User: A loop asparagine on phosphoenolpyruvate guanylyltransferase from Chloroflexota accepts or donates hydrogen bonds with three residues of one nanobody.

The target is: MKPWLIVPAKPLQEAKSRLAGILSTSQRAALSAHLLERTLRIAATSARFHRSLVVSRDPAALALAVRYGALPLLETGFDLNAALEQACRHASALGAAAALILPADLPRLRTTDLHALVAAFDENRRVAIAPSSDGGTNALLLPLPAPFRLAFGPNSFDVHCRQMTEAGCVPQPVCTATLRFDLDTPHDWQELAMAAPISVADL

The starting nanobody is: QVQLVESGGGLVQAEGSLRLSCLVSGDIPSKYNMGWYRQAPGKQREFVARIWITGVTRYADSVRGRFTISKDNSKKTLYLQMGSLQPEDTAVYYCRLASGEDYWGQGTQVTVSS

Here is the predicted structure of the unmutated complex.
């Protein structure tokens, strides 16, 4: 059974706030739309997902998701983890046995990263998890219904691994340079620009 | 080191009910999940139901609403309550315990006559 993909999306006009010193609001919105589109396109190209689901409170982000073949889900909660748990429940109710939670913050994401996450996963036992450079979680592939609570946020890699173990799952870290790099700060933007310049005008 | 013994199988008429039991003994790991699988003649073994240590359950679509997985930790027993049985439910039912490794019972035959 192929997993579902779940992508949380902040309102495009509010995204990437830590880049406000170097990008305008319209540039940050364009960047965020580009990253969402890229994430959905790479997931489709990988051929590893039954459905893609975008959860957001922003109708523009949901309209973009539909344009790229994803199911839209209007979030009803107040925070990232509430939105993700809503999305997991929705996917599970529609028959999903597993889901990859993948925020659209990974500008270097490749199909080989998605293959590695799927290869590390086993819906009966193993949960695939990709750490961020600062101790968070950049990807989480888990069985549905989720056997543990989602705890995305600061230091969440260790929290998720502990909860997996307590639930009787086996954490399987997937540590690639491309999964590890999330675009958040001006330093991240500078690093990305040095390696492969991003042009928001090309959107 | 872990032993799983299923019981409660048998012959039942369509629309009937059965309750399967799986007694767990030996050196039981502290962290595990349990489930039921089945294998019909000429088919591969398929998932039926799972229960995580947290109590979260999942069912195959074909049995959703008809079967209920549960466990009694004090009796070290896993259950599968099967209702509204159909001839398509005819199979050998296996208990599974998964931790670092999988442990399987020998199975119990369930036969549903029309």
């Amino acid at each position: 059974m192929k997993p579902w993909l779940i992508v949380p999306a902040k309102p495009l006009q509010e995204a990437k706030s830590r880049l406000a010193g170097i990008l305008s609001t319209s540039q940050r919105a364009a960047l965020s739309a580009h990253l969402l589109e890229r994430t959905l396109r790479i997931a489709a190209t990988s051929a590893r997902f039954h459905r893609s689901l975008v959860v957001s409170r922003d109708p523009a982000a949901l309209a973009l998701a539909v344009r790229y073949g994803a199911l839209p889900l209007l979030e009803t909660g107040f925070d990232l983890n509430a939105a993700l748990e809503q999305a997991c429940r929705h996917a599970s109710a529609l028959g999903a046995a597993a889901a990859l939670i993948l925020p659209a913050d990974l500008p270097r994401l490749r199909t080989t990263d998605l293959h590695a996450l799927v290869a590390a996963f086993d819906e009966n036992r193993r949960v695939a998890i990709a750490p961020s450079s600062d101790g968070g979680t950049n990807a989480l592939l888990l069985p549905l219904p989720a056997p543990f609570r989602l705890a995305f946020g600061p230091n969440s890699f260790d929290v998720h691994c502990r909860q997996m173990t307590e639930a009787g799952c086996v954490p399987q870290p997937v540590c690639t340079a491309t999964l590890r790099f999330d675009l958040d700060t001006p330093h991240d933007w500078q690093e990305l620009a040095m390696a492969a310049p991003i042009s928001v005008a090309d959107l | 080191q872990v032993q799983l013994v299923e019981s409660g199988g048998g012959l039942v008429q369509a629309e009937g009910s059965l309750r399967l039991s799986c007694l767990v003994s030996g050196d039981i790991p502290s962290k595990y999940n349990m489930g039921w699988y089945r294998q019909a003649p000429g088919k591969q073994r398929e998932f039926v139901a799972r229960i995580w240590i947290t109590g979260v359950t999942r069912y195959a679509d074909s049995v959703r609403g008809r079967f209920t997985i549960s466990k009694d930790n004090s009796k070290k027993t896993l259950y599968l309550q099967m209702g509204s049985l159909q001839p398509e439910d005819t199979a050998v039912y296996y208990c599974r315990l998964a931790s670092g490794e999988d442990y399987w019972g020998q199975g119990t035959q369930v036969t549903v006559s029309s």

How should I read mutations of this binder?

Expert: Every structure and binding effect here is a model's prediction, untested by any assay. Each mutant is compared with the parent sequence, the best design up to that point. Numbering runs sequentially along each chain, without an antibody scheme.

User: I53 in CDR2 rests against target A167. What does I53W do?

Expert: Predicted affinity falls sharply. The mutant has no reliable binding pose, perhaps because an indole is too bulky beside this helix.

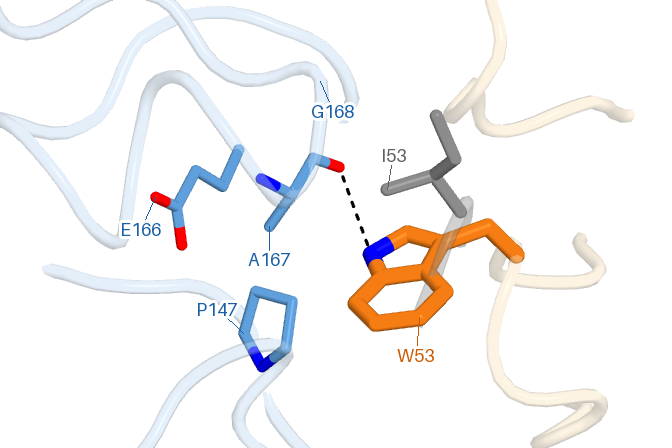
I53W near target P147, E166, A167 and G168, with the old side chain gray, the new one orange and target residues blue. In every panel, a dashed line is a polar contact in that particular model; the text goes by what most predictions agree on, which may be fewer bonds.

User: N33 in CDR1 hydrogen-bonds to the backbone of that target asparagine, N124. What about N33F?

Expert: It is computed to be strongly unfavorable, and no credible complex emerges. Phenylalanine cannot make that bond and probably needs more room.

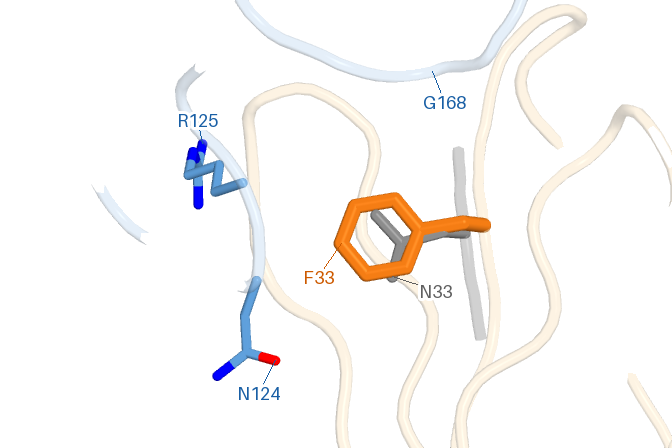
N33F beside target N124, R125 and G168.

User: G100 in CDR3 bonds through its backbone to target R125. And G100A?

Expert: Predicted affinity stays about level. The hydrogen bond survives, needing no particular side chain, and the parent sequence is unchanged.

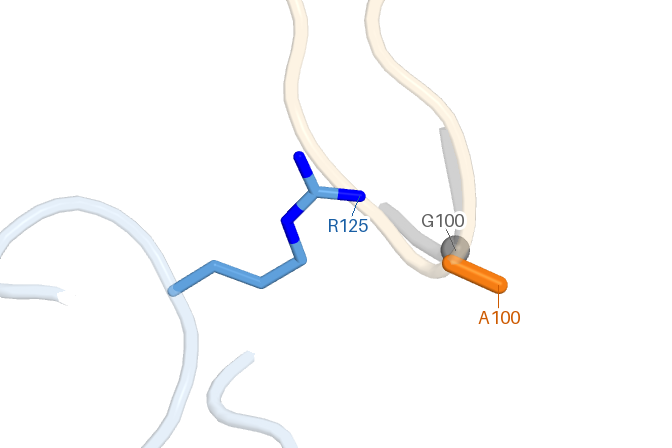
G100A with target R125.

User: R58 in CDR2 lies against target A97 and P145. How does R58L fare?

Expert: It is predicted to impair binding severely, leaving the pose uncertain. Hydrophobic bulk alone seems insufficient, so arginine's reach or charge may matter.

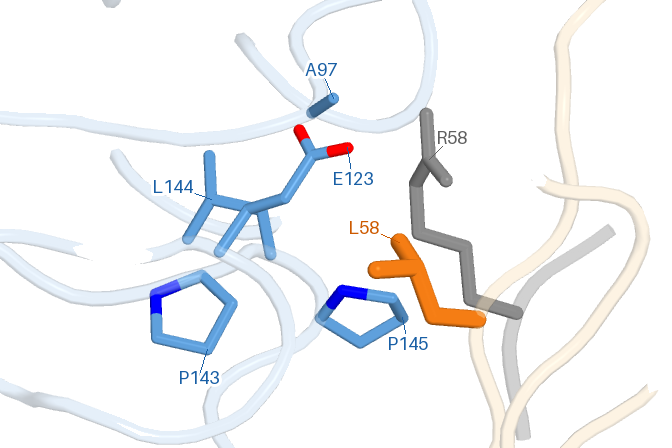
R58L near target A97, E123, P143, L144 and P145.

User: V56, also in CDR2, covers target P145, A146 and P147. What follows from V56A?

Expert: A large fall in predicted affinity, with no dependable pose. Losing two methyl groups probably leaves this nonpolar patch poorly covered.

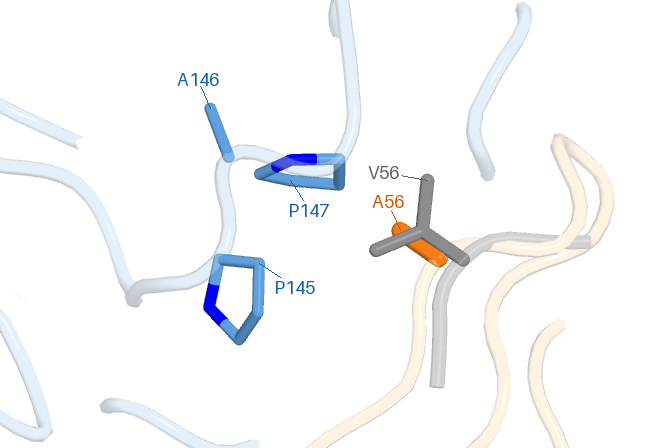
V56A against target P145, A146 and P147.

User: E101 in CDR3 only grazes target R125. What about E101D?

Expert: The computed effect is neutral, so E101 stays. The shorter acid also just brushes that arginine, suggesting that neither contributes much.

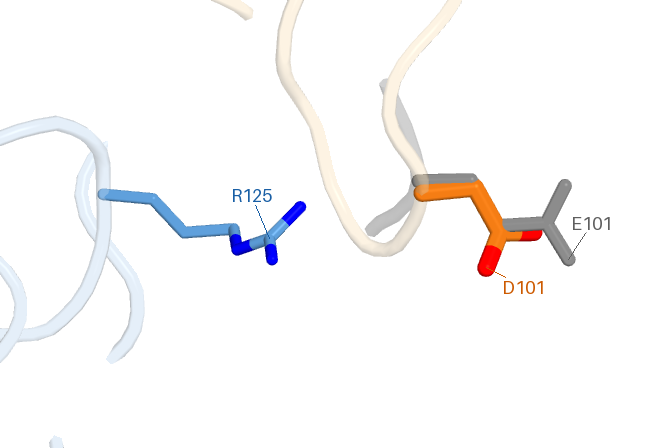
E101D with target R125.

User: Back at G100, with its backbone bond to target R125, what does G100R do?

Expert: Predicted affinity rises, and this mutant becomes the parent sequence. It keeps the same bond and adds no contact, so the contacts do not explain the gain.

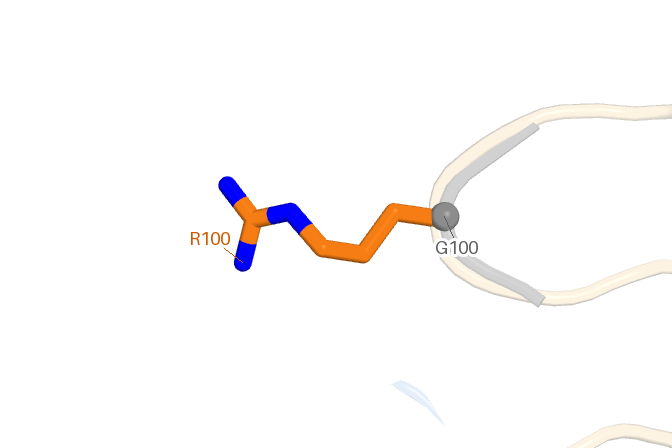
G100R, with no target residue close enough to be drawn.

User: In this parent sequence, V56 touches target P145 and P147. How does V56A behave here?

Expert: It is again computed to be very unfavorable, without a convincing pose. The prolines appear to need more than alanine offers in either background.

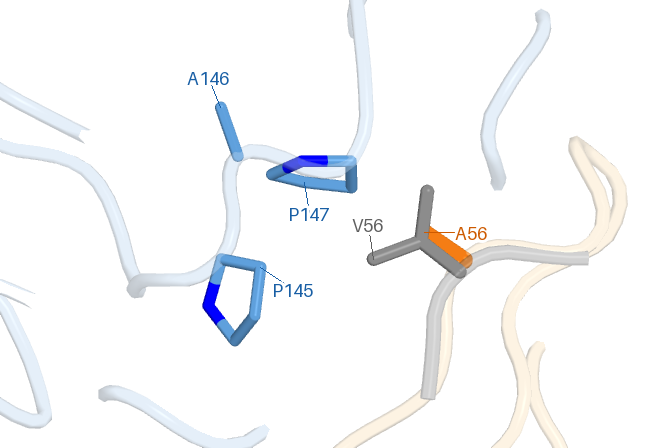
V56A near target P145, A146 and P147.

User: R58 now forms a salt bridge with target E123 while touching A97 and P145. What about R58E?

Expert: Predicted affinity falls steeply, and the binder cannot be placed reliably. Glutamate may repel target E123, though the result with neutral leucine suggests that losing arginine is costly in itself.

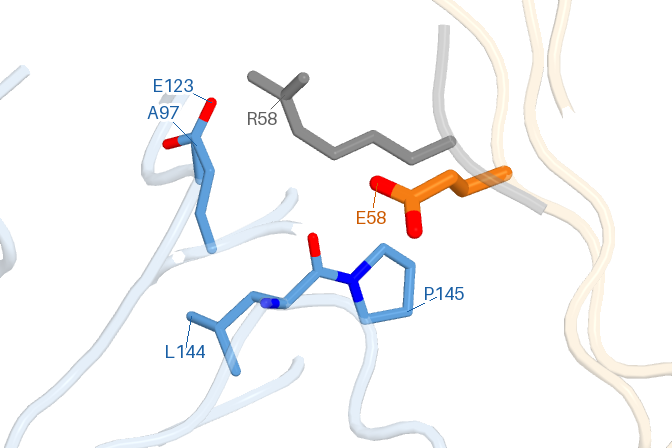
R58E near target A97, E123, L144 and P145.

User: R50 in CDR2 makes a salt bridge with target E123, and both hydrogen-bonds to and leans on N124. And R50K?

Expert: It is predicted to impair binding. Lysine keeps the contacts with target N124 but trades the salt bridge for a hydrogen bond to the E123 backbone. Binder K31 also loses a salt bridge to target E166, and binder R58 leaves target A97. Arginine's longer, forked end probably engages both loop side chains better.

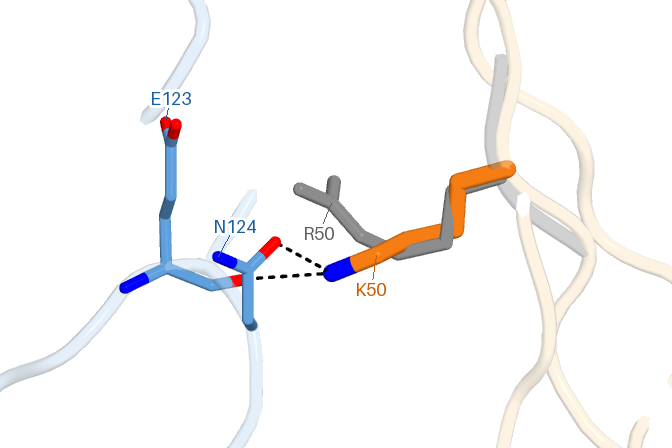
R50K with target E123 and N124.

User: W52 in CDR2 sits against target P143, P147 and C169. What does W52V do?

Expert: The mutation is computed to be highly unfavorable, and yields no trustworthy pose. Valine is likely too small to span three separate stretches of chain.

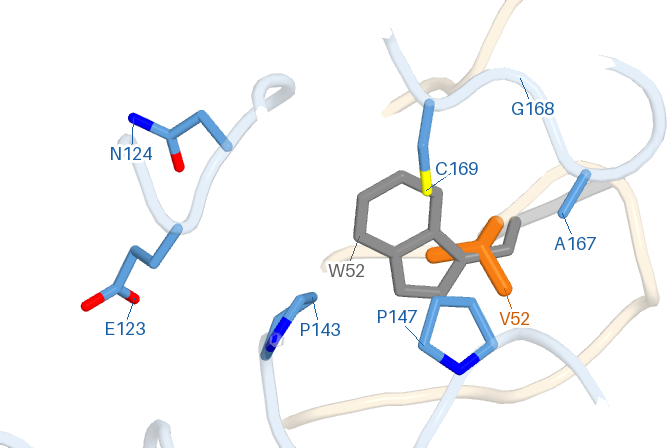
W52V laid onto the earlier design's pose, among target E123, N124, P143, P147, A167, G168 and C169.

User: What if N33, bonded to the target's N124 backbone, is changed by N33R?

Expert: Predicted affinity falls a long way, with no settled pose. Arginine can donate hydrogen bonds, but may be too long for this spot.

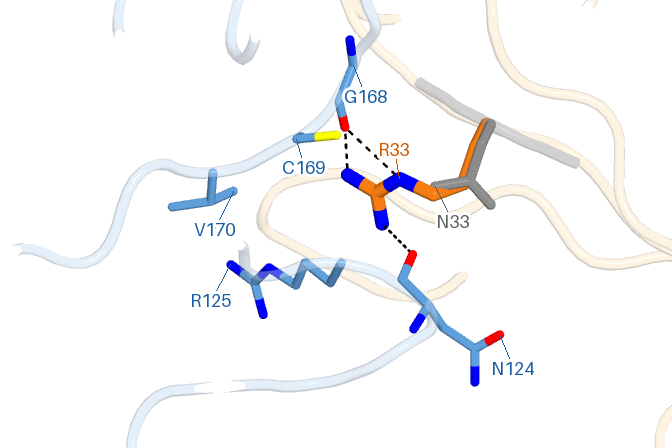
N33R near target N124, R125, G168, C169 and V170.

User: And N33Y, at that same backbone contact?

Expert: It too is predicted to impair binding greatly, and its pose is unresolved. All three replacements are larger than asparagine, which points to limited space.

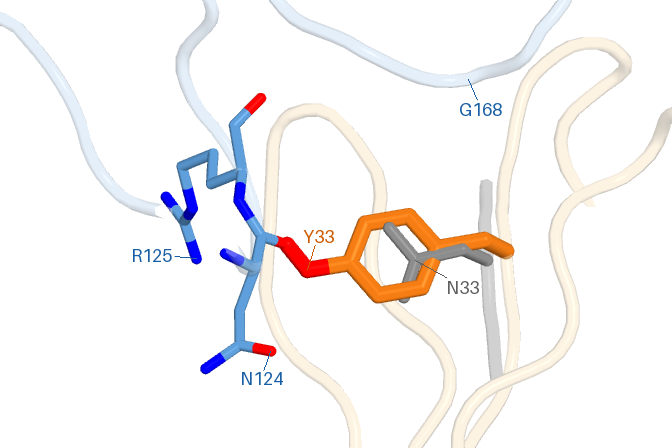
N33Y beside target N124, R125 and G168.

User: K31 in CDR1 rests on target E166 and forms a salt bridge with it. How does K31Q fare?

Expert: It is computed to be unfavorable. Glutamine touches target T165 and E166 without the salt bridge, while binder R58 loses its bridge to target E123 and its contact with P145. The new packing apparently fails to cover those losses.

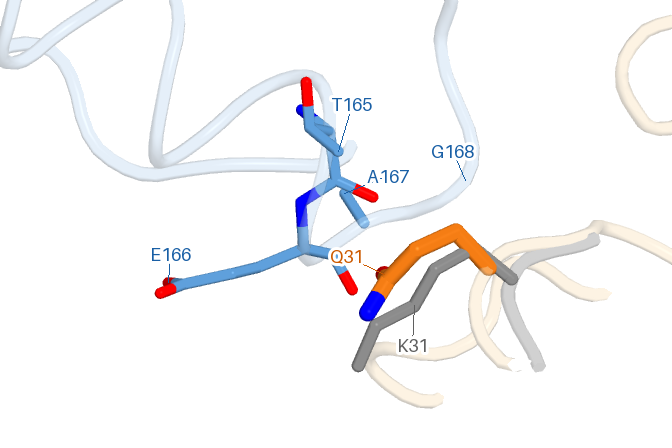
K31Q near target T165, E166, A167 and G168.

User: What about K31P, replacing the same partner of target E166?

Expert: This is predicted to improve binding, and joins G100R in the parent sequence. Proline nestles against target T165, G168, C169 and V170, although both the E166 bridge and binder R58's bridge to target E123 disappear. Its compact ring plausibly fits the helix end well enough to compensate, as glutamine does not, and may also stiffen CDR1.

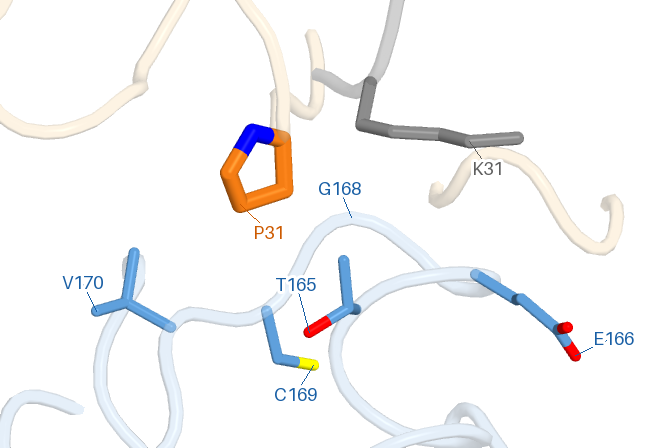
K31P with target T165, E166, G168, C169 and V170.

User: D102 in CDR3 has a salt bridge with target R125. What does D102Y do?

Expert: Predicted affinity rises, so Y102 is carried forward. Tyrosine hydrogen-bonds to target D122 and lies against N124 and R125. Binder R50 and R96 stop packing on target N124, and binder R96 no longer sits close to the like charge of target R125. The broader contact and reduced repulsion may together outweigh the lost bridge.

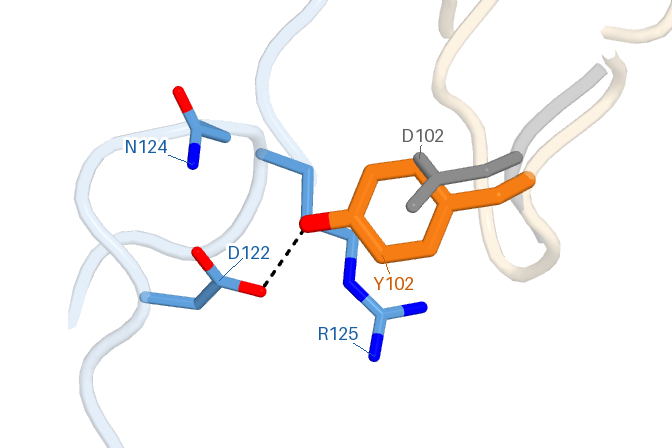
D102Y with target D122, N124 and R125.

User: S99 in CDR3 makes only glancing contact with target R125 and V170. What about S99R?

Expert: It is computed to be strongly unfavorable. Arginine hardly reaches those residues either, while binder P31 loses contact with target T165, C169 and V170. The cost may therefore be indirect, through a disturbed CDR1.

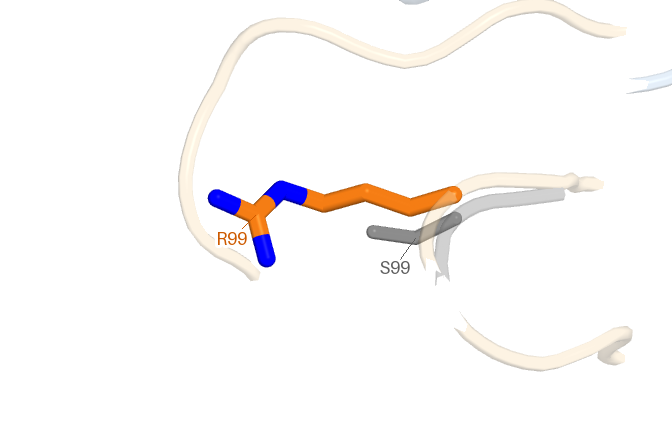
S99R, with no target residue near enough to be drawn.

User: Which design comes out best overall?

Expert: The one carrying K31P, G100R and D102Y. Its predicted affinity is far above the starting design's, and its interface is modelled with confidence.

Its sequence is: QVQLVESGGGLVQAEGSLRLSCLVSGDIPSPYNMGWYRQAPGKQREFVARIWITGVTRYADSVRGRFTISKDNSKKTLYLQMGSLQPEDTAVYYCRLASREYYWGQGTQVTVSS

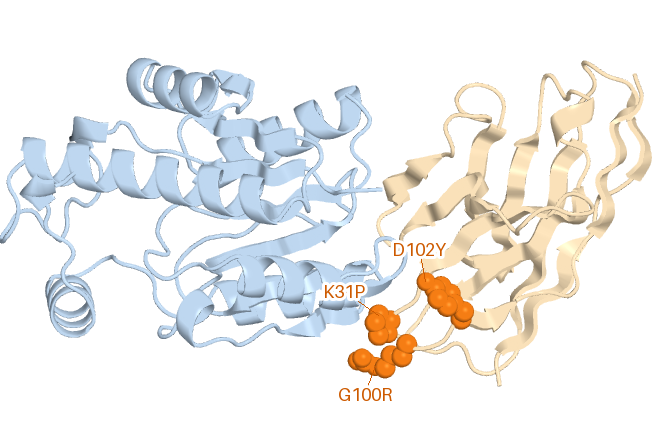
The whole final complex, target pale blue and binder pale orange, with side chains that differ from the start as orange spheres.

User: So what does this target want from a binder?

Expert: The predictions favor nonpolar cover from CDR2: a broad W52 over target P143, P147 and C169, V56 on P145 and P147, and a moderately sized I53 against A167. Proline at binder position 31 suits the nearby helix end.

On the polar side, they favor a small N33, which finally bonds to the backbones of target N124 and G168, and arginine at binder positions 50 and 58. R50 bridges to target E123, while R58 ends up bonding to the target's A96 and L144 backbones. Binder Y37 and T54 add hydrogen bonds but are never varied.

In CDR3, they favor an aromatic hydrogen-bonding residue, Y102, across target D122, N124 and R125. They also favor R100, which touches target V170 in the final model, though the reason for its benefit remains unclear.

They argue against extra bulk at binder positions 33 and 53, smaller side chains at 52 and 56, replacing the arginines at 50 and 58, glutamine at 31, and arginine at 99. At 31 and 102, a salt bridge appears worth trading when the replacement gains a broad, close fit.